# Tuning a helical minibinder against a response regulator

The target is a response regulator from the archaeal group Nitrososphaerota, possibly a single domain of a larger protein.

Target sequence: MINSRILLVDDDIQFLEATEYMLRYENYDVITAKNGEEAIKKYKESKPDIVLMDLKMPVMNGYEAFFKIKKENPDAKIVFTSAYTINNEEFEKAKKTGLFGLLTKPFDLNELNSIIESKN

The binder has 72 residues and three helices.

Starting sequence: DEEKRRRLFELIQEIEEILEELKEEIEKNGYTKEDVEAPSDNKVILELKRLRRRANRRANALLAKIRRVLAQ

Structure prediction before any mutation:
């Protein structure tokens, strides 16, 4: 049986594909989205156990997608991913709204596994 | 396989570094990713498009290495 279902959201296609390969190698069920609008659609369609959401994306950024998903799905487990340290008002609002976690890119696989399994 | 996992992580890290360098260059020139993706005759944007194509070729080569590691 495949482990948790992950919705992986990132607008950098090569990073998205590379990370998908690694996660599938670790036996996760992976669904991908290239922007926030696609992430919202894929969330509704697949009901993933966790979302790994890049913050800086065109069309709809990660904050916008986070708030839209959480509005319809208060229990959604969304982890932001970022190449840099975050400290701004939107991030603080996301934390108060129930952000599940934060990962620095590229992902440390042990850190990723720890966040995915922390609800257990 | 721990060695294979480490190799995959290293290759993904290289991809991220390439893509982040491109993002930084676009932002330094005052543009967004969408500006560079849209049709344009702006000389600076045309140069950024060339940089983007080079970055993509480098990242795709690393993806091919990842596929080979996974096939072993």
């Amino acid at each position: 049986m495949i482990n948790s279902r992950i919705l992986l959201v990132d607008d950098d296609i090569q990073f998205l594909e590379a990370t998908e390969y690694m996660l599938r190698y670790e036996n996760y069920d992976v669904i991908t989205a290239k922007n926030g609008e696609e992430a919202i659609k894929k969330y509704k369609e697949s009901k993933p156990d966790i979302v790994l959401m890049d913050l800086k994306m065109p069309v709809m950024n990660g904050y916008e997608a986070f708030f839209k998903i959480k509005k319809e799905n208060p229990d959604a487990k969304i982890v932001f991913t970022s190449a840099y340290t975050i400290n701004n008002e939107e991030f603080e609002k996301a934390k108060k709204t129930g952000l599940f976690g934060l990962l620095t890119k590229p992902f440390d696989l042990n850190e990723l596994n720890s966040i995915i399994e922390s609800k257990n | 396989d721990e060695e294979k996992r480490r190799r995959l992580f290293e290759l993904i890290q290289e991809i991220e570094e390439i893509l982040e360098e491109l993002k930084e260059e676009i932002e330094k020139n005052g543009y967004t990713k969408e500006d560079v993706e849209a049709p344009s005759d702006n000389k600076v944007i045309l140069e950024l498009k060339r940089l983007r194509r080079r970055a993509n070729r480098r990242a795709n080569a690393l993806l091919a290495k990842i596929r080979r590691v996974l096939a072993q």

The target's site combines a largely hydrophobic helix face (F15, A18, Y21, M22, Y25), a neighboring stretch from K105 to L109, and a charged edge around D11, D12 and K56. All structures and binding outcomes here come from computation, not measurement. Each mutant is built on the running best, initially the starting design, and substitutions are always in the binder.

## 1. Positions 9 and 70

F9 rests against target P106 and F107, and L70 against target Y21 and Y25. What's your call on F to Q at position 9 with L to A at position 70: keep, cut, or indifferent?

Result: Cut; predicted binding worsens sharply. Q9 hydrogen-bonds to the backbone of target L109, but A70 only grazes Y21. Lost hydrophobic coverage is a likely cost.

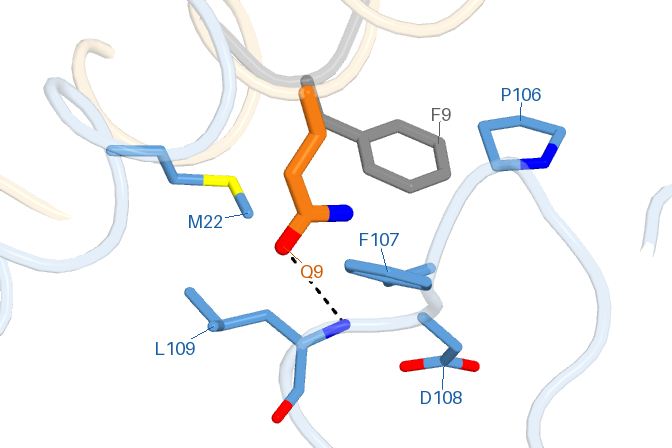
F to Q at position 9 near target P106, F107 and L109, with the old side chain gray, the new orange and target residues blue. Each close-up shows one of several predicted models, with close polar atoms joined by dashes; some don't hold up in repeat predictions, and the text doesn't count them.

## 2. Positions 12, 23 and 60

I12 contacts target F15, A18 and M22. K23 pairs with target D12 but sits near the like-charged K105, and N60 hydrogen-bonds to target Q14. Is binding worse with I to V at position 12, K to L at position 23 and N to D at position 60?

Result: No, it's predicted to be better, and this becomes the running best. V12 and D60 preserve the old contacts, while L23 brushes target K56 and Y84. Relief of charge repulsion may contribute, though no substitution is isolated.

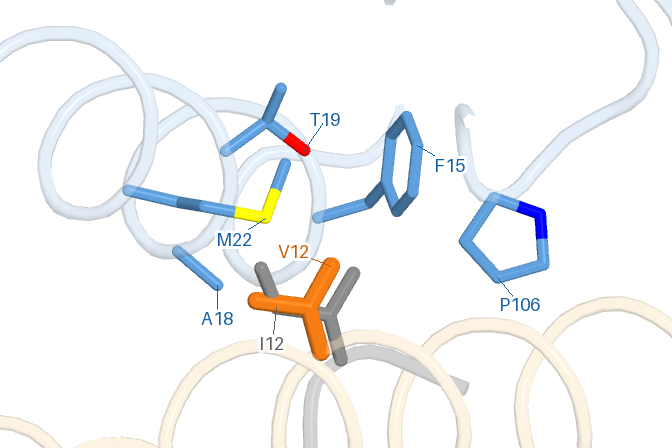
I to V at position 12, beside target F15, A18 and M22.

## 3. Positions 15 and 63

I15 touches target Q14 and F15; L63 spans target Q14, E17, A18 and Y21. Would I to E at position 15 with L to M at position 63 bind less well?

Result: Yes, far less well in the prediction, with no reliable placement on the target. Burying a charge beside target F15 could be responsible.

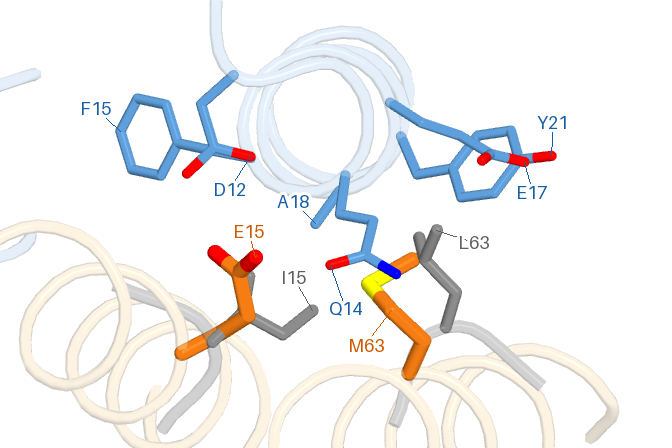
I to E at position 15 and L to M at position 63, near target Q14, F15 and Y21.

## 4. Positions 8 and 37

L8 leans on target Y25, and E37 sits near the similarly negative target D11. Does L to F at position 8 with E to L at position 37 make the binder stickier?

Result: No, it's predicted to be much less sticky. The binding geometry is uncertain, so contacts cannot explain the drop.

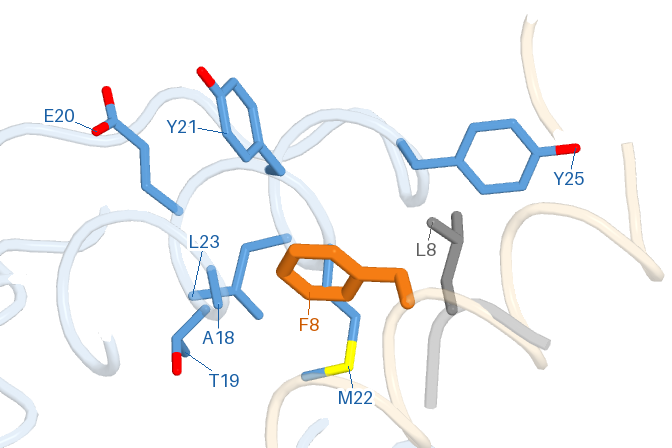
L to F at position 8, overlaid on the earlier pose near target M22 and Y25.

## 5. Positions 33, 66 and 70

K33 forms salt bridges with target D11 and D12, while I66 and L70 together cover target A18, Y21 and Y25. Where do K to L at position 33, I to E at position 66 and L to W at position 70 land the design?

Result: Far below the running best in predicted binding, without a dependable pose. Lost salt bridges, charge on a hydrophobic face and extra bulk are all plausible causes.

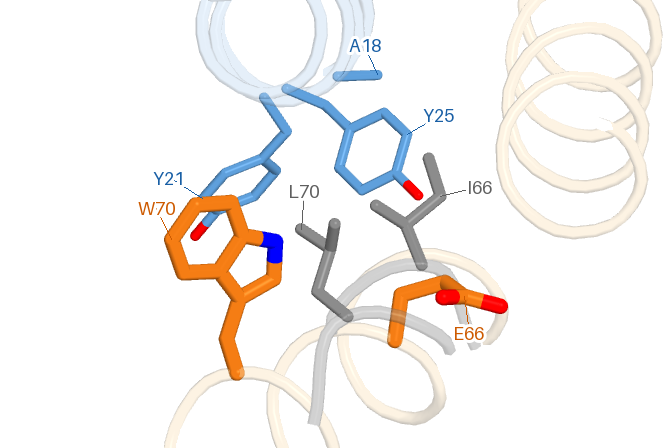
I to E at position 66 and L to W at position 70, overlaid on the earlier pose near target A18, Y21 and Y25.

## 6. Positions 19 and 56

L19 touches target D12 and F15, and N56 hydrogen-bonds to target Q14. Keep, cut, or indifferent: L to F at position 19 with N to I at position 56?

Result: Keep; predicted binding improves, giving a new running best. F19 adds target Q14 to leucine's contacts, while I56 only skims it. The ring's broader surface probably outweighs the lost hydrogen bond.

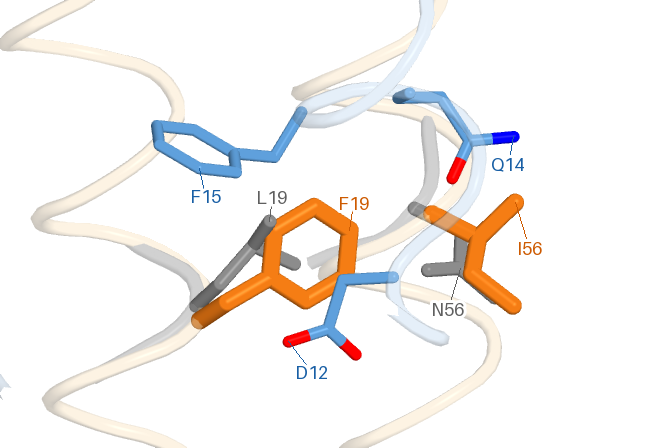
L to F at position 19 and N to I at position 56, by target D12, Q14 and F15.

## 7. Positions 9, 20 and 24

F9 now contacts target M22, F107 and L109; E20 meets target A83; E24 grazes target Y84. Is binding worse with F to Q at position 9, E to V at position 20 and E to F at position 24?

Result: No, the predictions are comparable, and the running best stays. Q9 again bonds to target L109's backbone, V20 adds target K105, and F24 remains peripheral. Glutamine's tolerance here hints that shortening L70 hurt mutant 1.

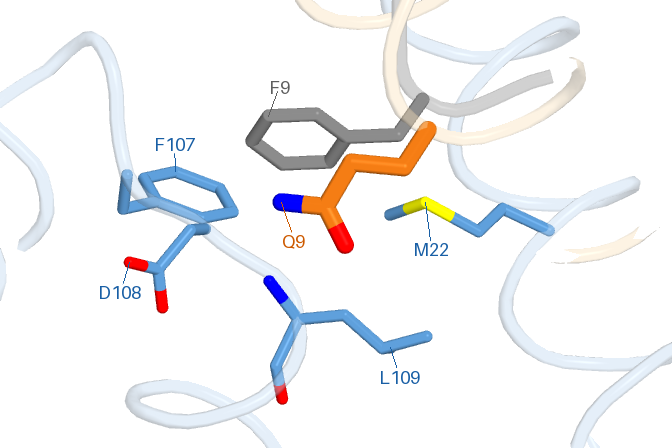
F to Q at position 9, near target M22, D108 and L109.

## 8. Positions 15, 19 and 37

I15 and F19 both cover target Q14 and F15, and E37 lies near target D11. Would I to Q at position 15, F to W at position 19 and E to K at position 37 weaken binding?

Result: Yes, modelled binding is much weaker. K37 gains a salt bridge to target D11 and Q15 a backbone hydrogen bond, but binder positions 12, 15 and 19 all lose their packing against target F15. The polar gains apparently cannot compensate.

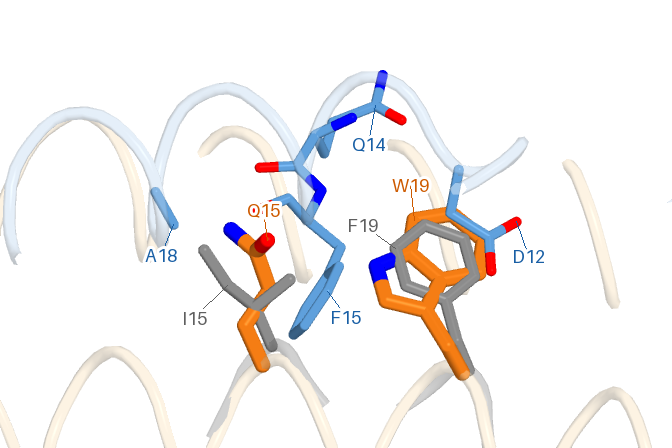
I to Q at position 15 and F to W at position 19, by target Q14 and F15.

## 9. Positions 16 and 60

E16 touches target F15, K105 and P106, and D60 hydrogen-bonds to target Q14. Does E to D at position 16 with D to E at position 60 make the binder stickier?

Result: No, it's predicted to be about equally sticky, so neither is retained. D16 gains a salt bridge to target K105, while E60 loses the hydrogen bond. These effects may cancel, or both may be small.

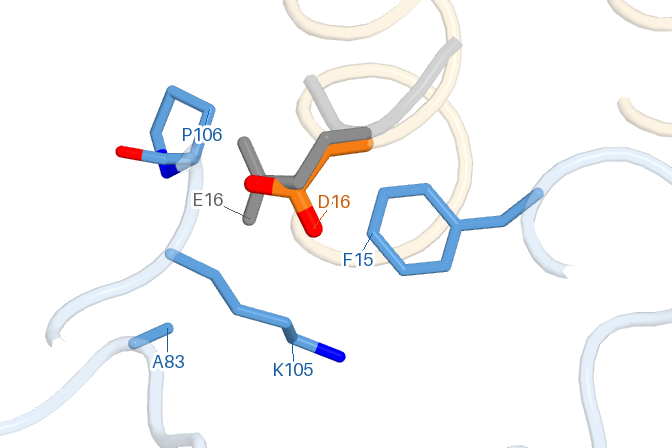
E to D at position 16, near target F15, K105 and P106.

## 10. Positions 9 and 56

F9 sits against target M22, F107 and L109; I56 hardly reaches target Q14. Where does F to H at position 9 with I to L at position 56 land?

Result: On par in predicted binding, leaving the running best unchanged. H9 keeps target M22 and hydrogen-bonds to F107's backbone, while L56 stays marginal. Position 9 seems able to trade packing for a hydrogen bond.

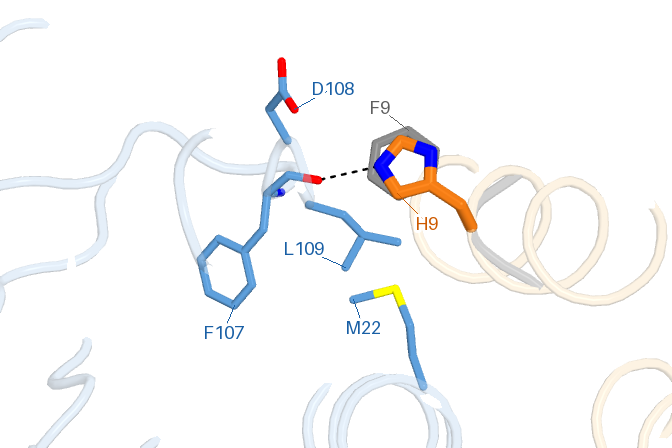
F to H at position 9, near target M22 and F107.

## 11. Positions 12, 19 and 60

V12 contacts target F15, A18 and M22, while F19 and D60 share target Q14. What's the call on V to I at position 12, F to L at position 19 and D to N at position 60?

Result: Cut; these reversions greatly worsen predicted binding. I12 loses target M22, L19 only grazes target D12, and N60 has no lasting contact. All three engage more fully in the starting design, suggesting their fit depends on the surrounding sequence.

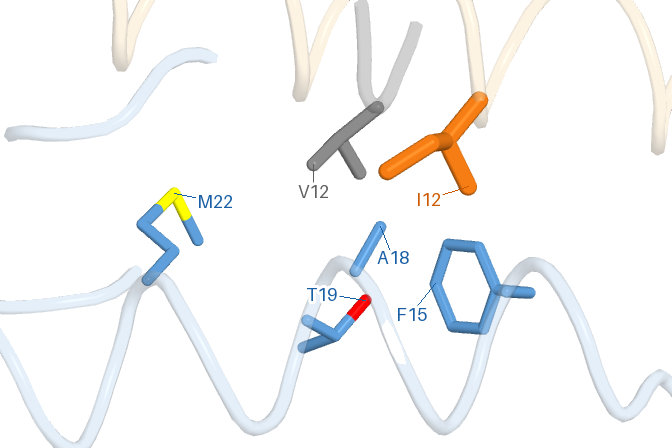
V to I at position 12, beside target F15, A18 and M22.

## 12. Positions 5 and 67

R5 forms a salt bridge with target E26. R67 forms one with target E17 and hydrogen-bonds to Y21. Is R to K at position 5 with R to Y at position 67 worse than the running best?

Result: Yes, predicted binding is far worse, with no trustworthy pose. The arginines' reach and hydrogen bonding may matter, but their contributions cannot be separated.

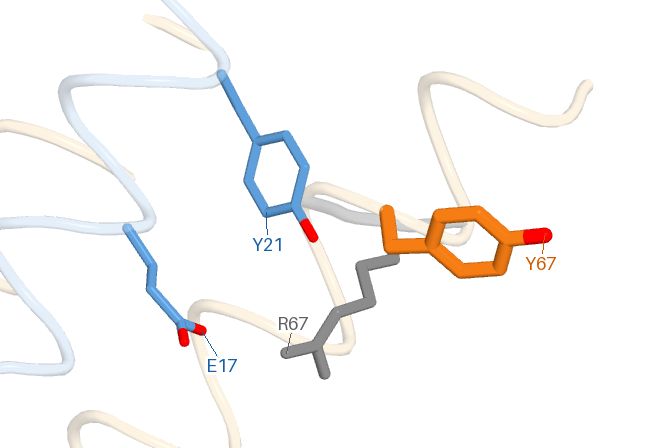
R to Y at position 67, overlaid on the earlier pose near target E17 and Y21.

## 13. Positions 16 and 20

E16 lies against target F15, K105 and P106, and E20 against target A83. Would E to A at position 16 with E to N at position 20 bind less well?

Result: No, it's expected to bind better and becomes the running best. A16 retains target F15 and P106; N20 keeps target A83 and hydrogen-bonds to K105's backbone. That bond and less negative charge facing an acidic target may both help.

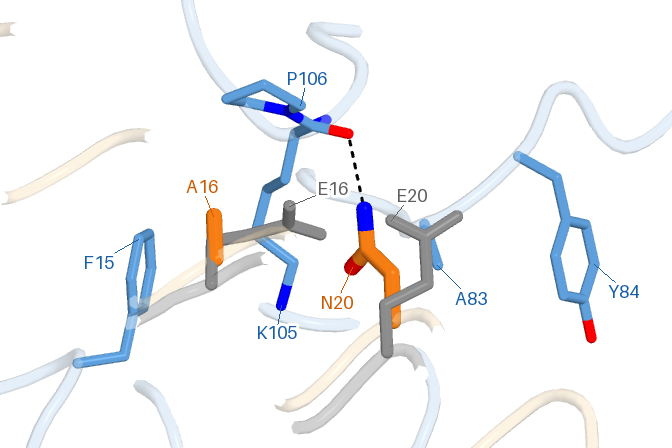
E to A at position 16 and E to N at position 20, near target F15, A83 and K105.

## 14. Positions 16, 19 and 33

A16 and F19 both touch target F15. K33 engages target D11, D12, P58 and the backbone of K56. Do A to E at position 16, F to V at position 19 and K to I at position 33 make the binder stickier?

Result: No, much less sticky by prediction. E16 regains target K105, but V19 reaches only target D12, I33 disengages, and N20 loses its hydrogen bond. The losses probably compound.

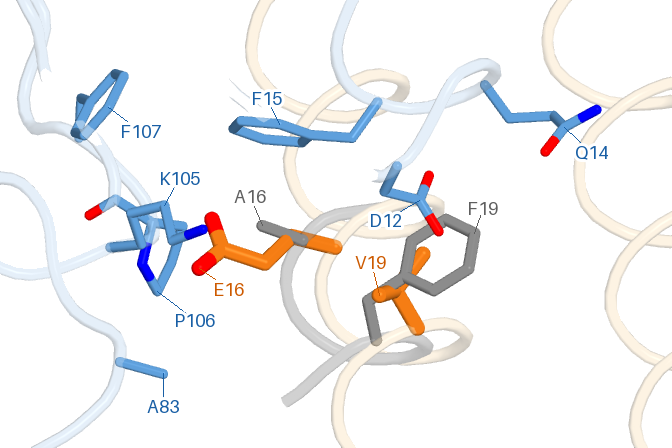
A to E at position 16 and F to V at position 19, near target D12, F15 and K105.

## 15. Positions 8, 33 and 34

L8 contacts target Y25, K33 bridges target D11 and D12, and E34 touches target P58. Where does a mutant with L to A at position 8, K to E at position 33 and E to Q at position 34 land?

Result: Far below the running best in computed binding. Q34 keeps its contact, but A8 loses target Y25 and E33 faces target D11. Repulsion and lost packing are the likely costs.

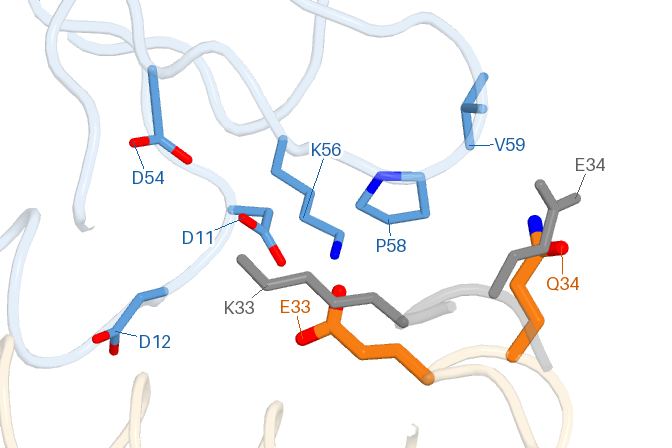
K to E at position 33 and E to Q at position 34, near target D11, D12 and P58.

## 16. Positions 13, 15 and 67

Q13 touches target P106, I15 meets target Q14 and F15, and R67 holds target E17 and Y21. Keep, cut, or indifferent: Q to A at position 13, I to Y at position 15 and R to K at position 67?

Result: Cut; predicted binding falls steeply, and no convincing pose emerges. Tyrosine may crowd the interface, or lysine may miss arginine's bonds.

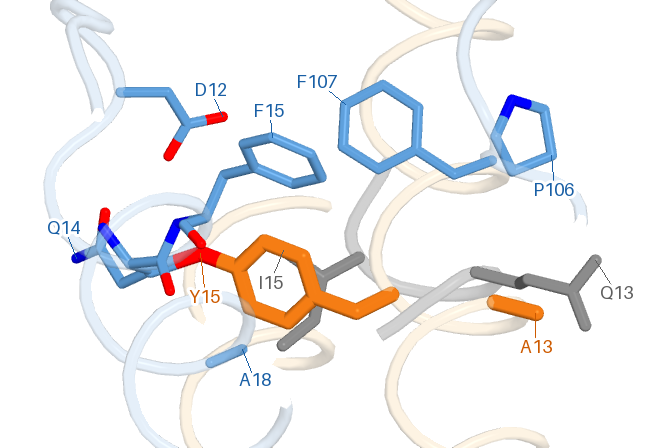
Q to A at position 13 and I to Y at position 15, near target Q14, F15 and P106.

## 17. Positions 19 and 67

F19 covers target D12, Q14 and F15, and R67 pairs with target E17. Is binding worse with F to R at position 19 and R to Y at position 67?

Result: Yes, it's predicted to be far worse. R19 forms salt bridges with target D10, D11 and D54 but abandons Q14 and F15. Y67 replaces the salt bridge to target E17 with a hydrogen bond. The new charge pairs seemingly fail to repay those losses.

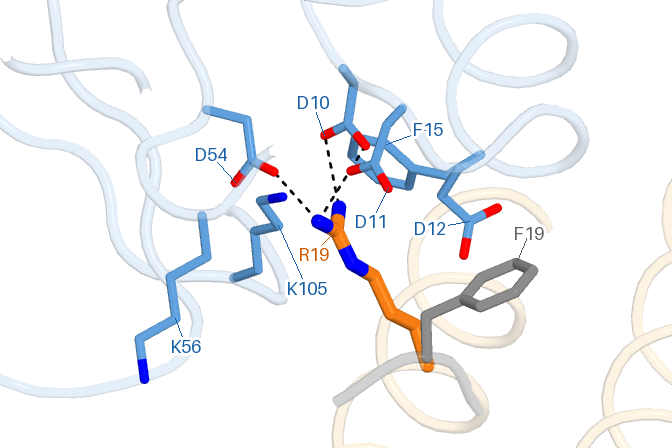
F to R at position 19, near target D10, D11, F15 and D54.

## 18. Positions 1 and 8

L8 rests on target Y25, which the binder's D1 only brushes. Would D to L at position 1 with L to P at position 8 bind less well?

Result: Yes, less well in the prediction. L1 makes no stable contact, and P8 loses target Y25, just skimming M22. Proline may also disturb the binder's first helix.

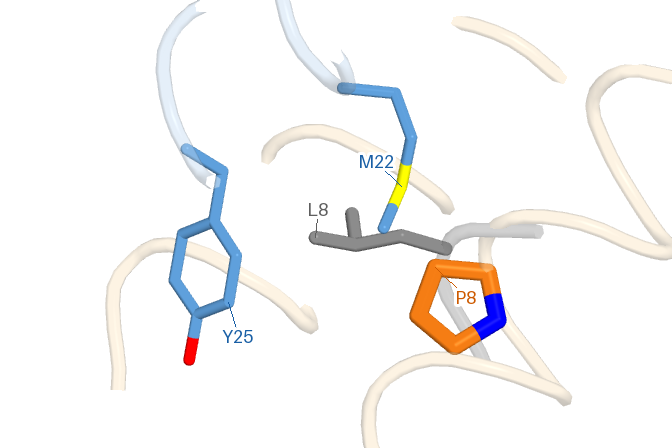
L to P at position 8, near target M22 and Y25.

## 19. Positions 8 and 63

L8 meets target Y25, and L63 lies across target Q14, E17, A18 and Y21. Does L to R at position 8 with L to G at position 63 make the binder stickier?

Result: No, it's predicted to be far less sticky, and its placement is unresolved. Removing both leucines probably strips away hydrophobic contact, and glycine can destabilize a helix.

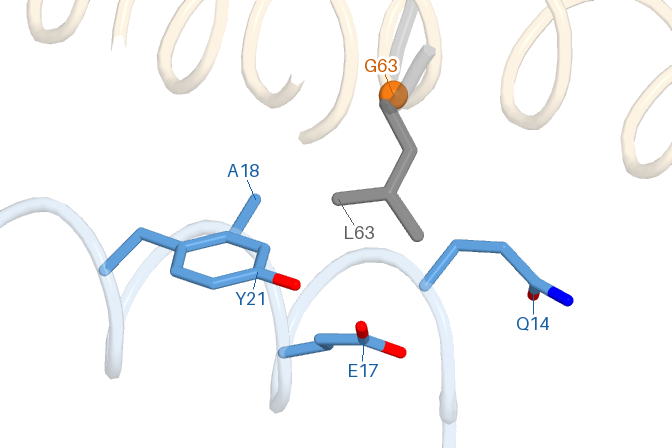
L to G at position 63, overlaid on the earlier pose near target Q14, E17, A18 and Y21.

## What this target wants

Mutant 13 is the best overall, with far better predicted binding than the start. It carries the substitutions of mutants 2, 6 and 13: V12, A16, F19, N20, L23, I56 and D60.

Final sequence: DEEKRRRLFELVQEIAEIFNELLEEIEKNGYTKEDVEAPSDNKVILELKRLRRRAIRRADALLAKIRRVLAQ

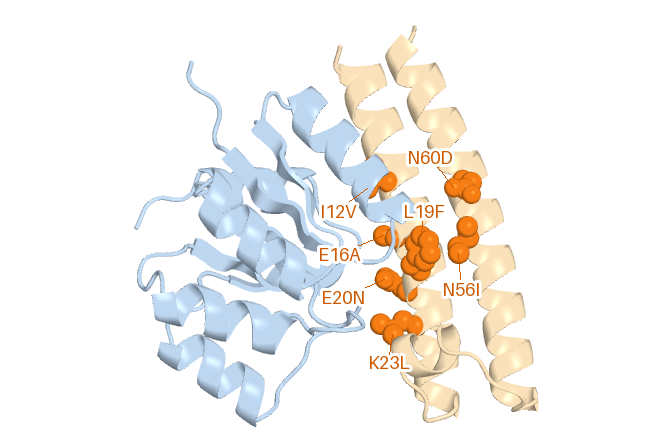
The final complex, with the target pale blue, the binder pale orange and side chains changed from the start as orange spheres.

The predictions favor hydrophobic coverage of the target helix. Binder V12, I15, A16 and F19 surround target F15, while binder L8, L63, I66 and L70 cover target A18, Y21 and Y25. At the edges, they favor positive binder residues facing acids: R5 at target E26, K33 at target D11 and D12, and R67 at target E17. Short polar side chains, N20 and D60, hydrogen-bond to the target's K105 backbone and Q14. Binder positions 9 and 56 appear more permissive.

Because the substitutions come in groups, lessons about single positions remain inferences. With that caveat, the predictions argue against replacing L8, K33 or R67, putting polar or bulky residues at position 15, exchanging F19 for something smaller, larger or charged, and trimming L63 or L70. They favor keeping target F15 covered, even over gaining new salt bridges.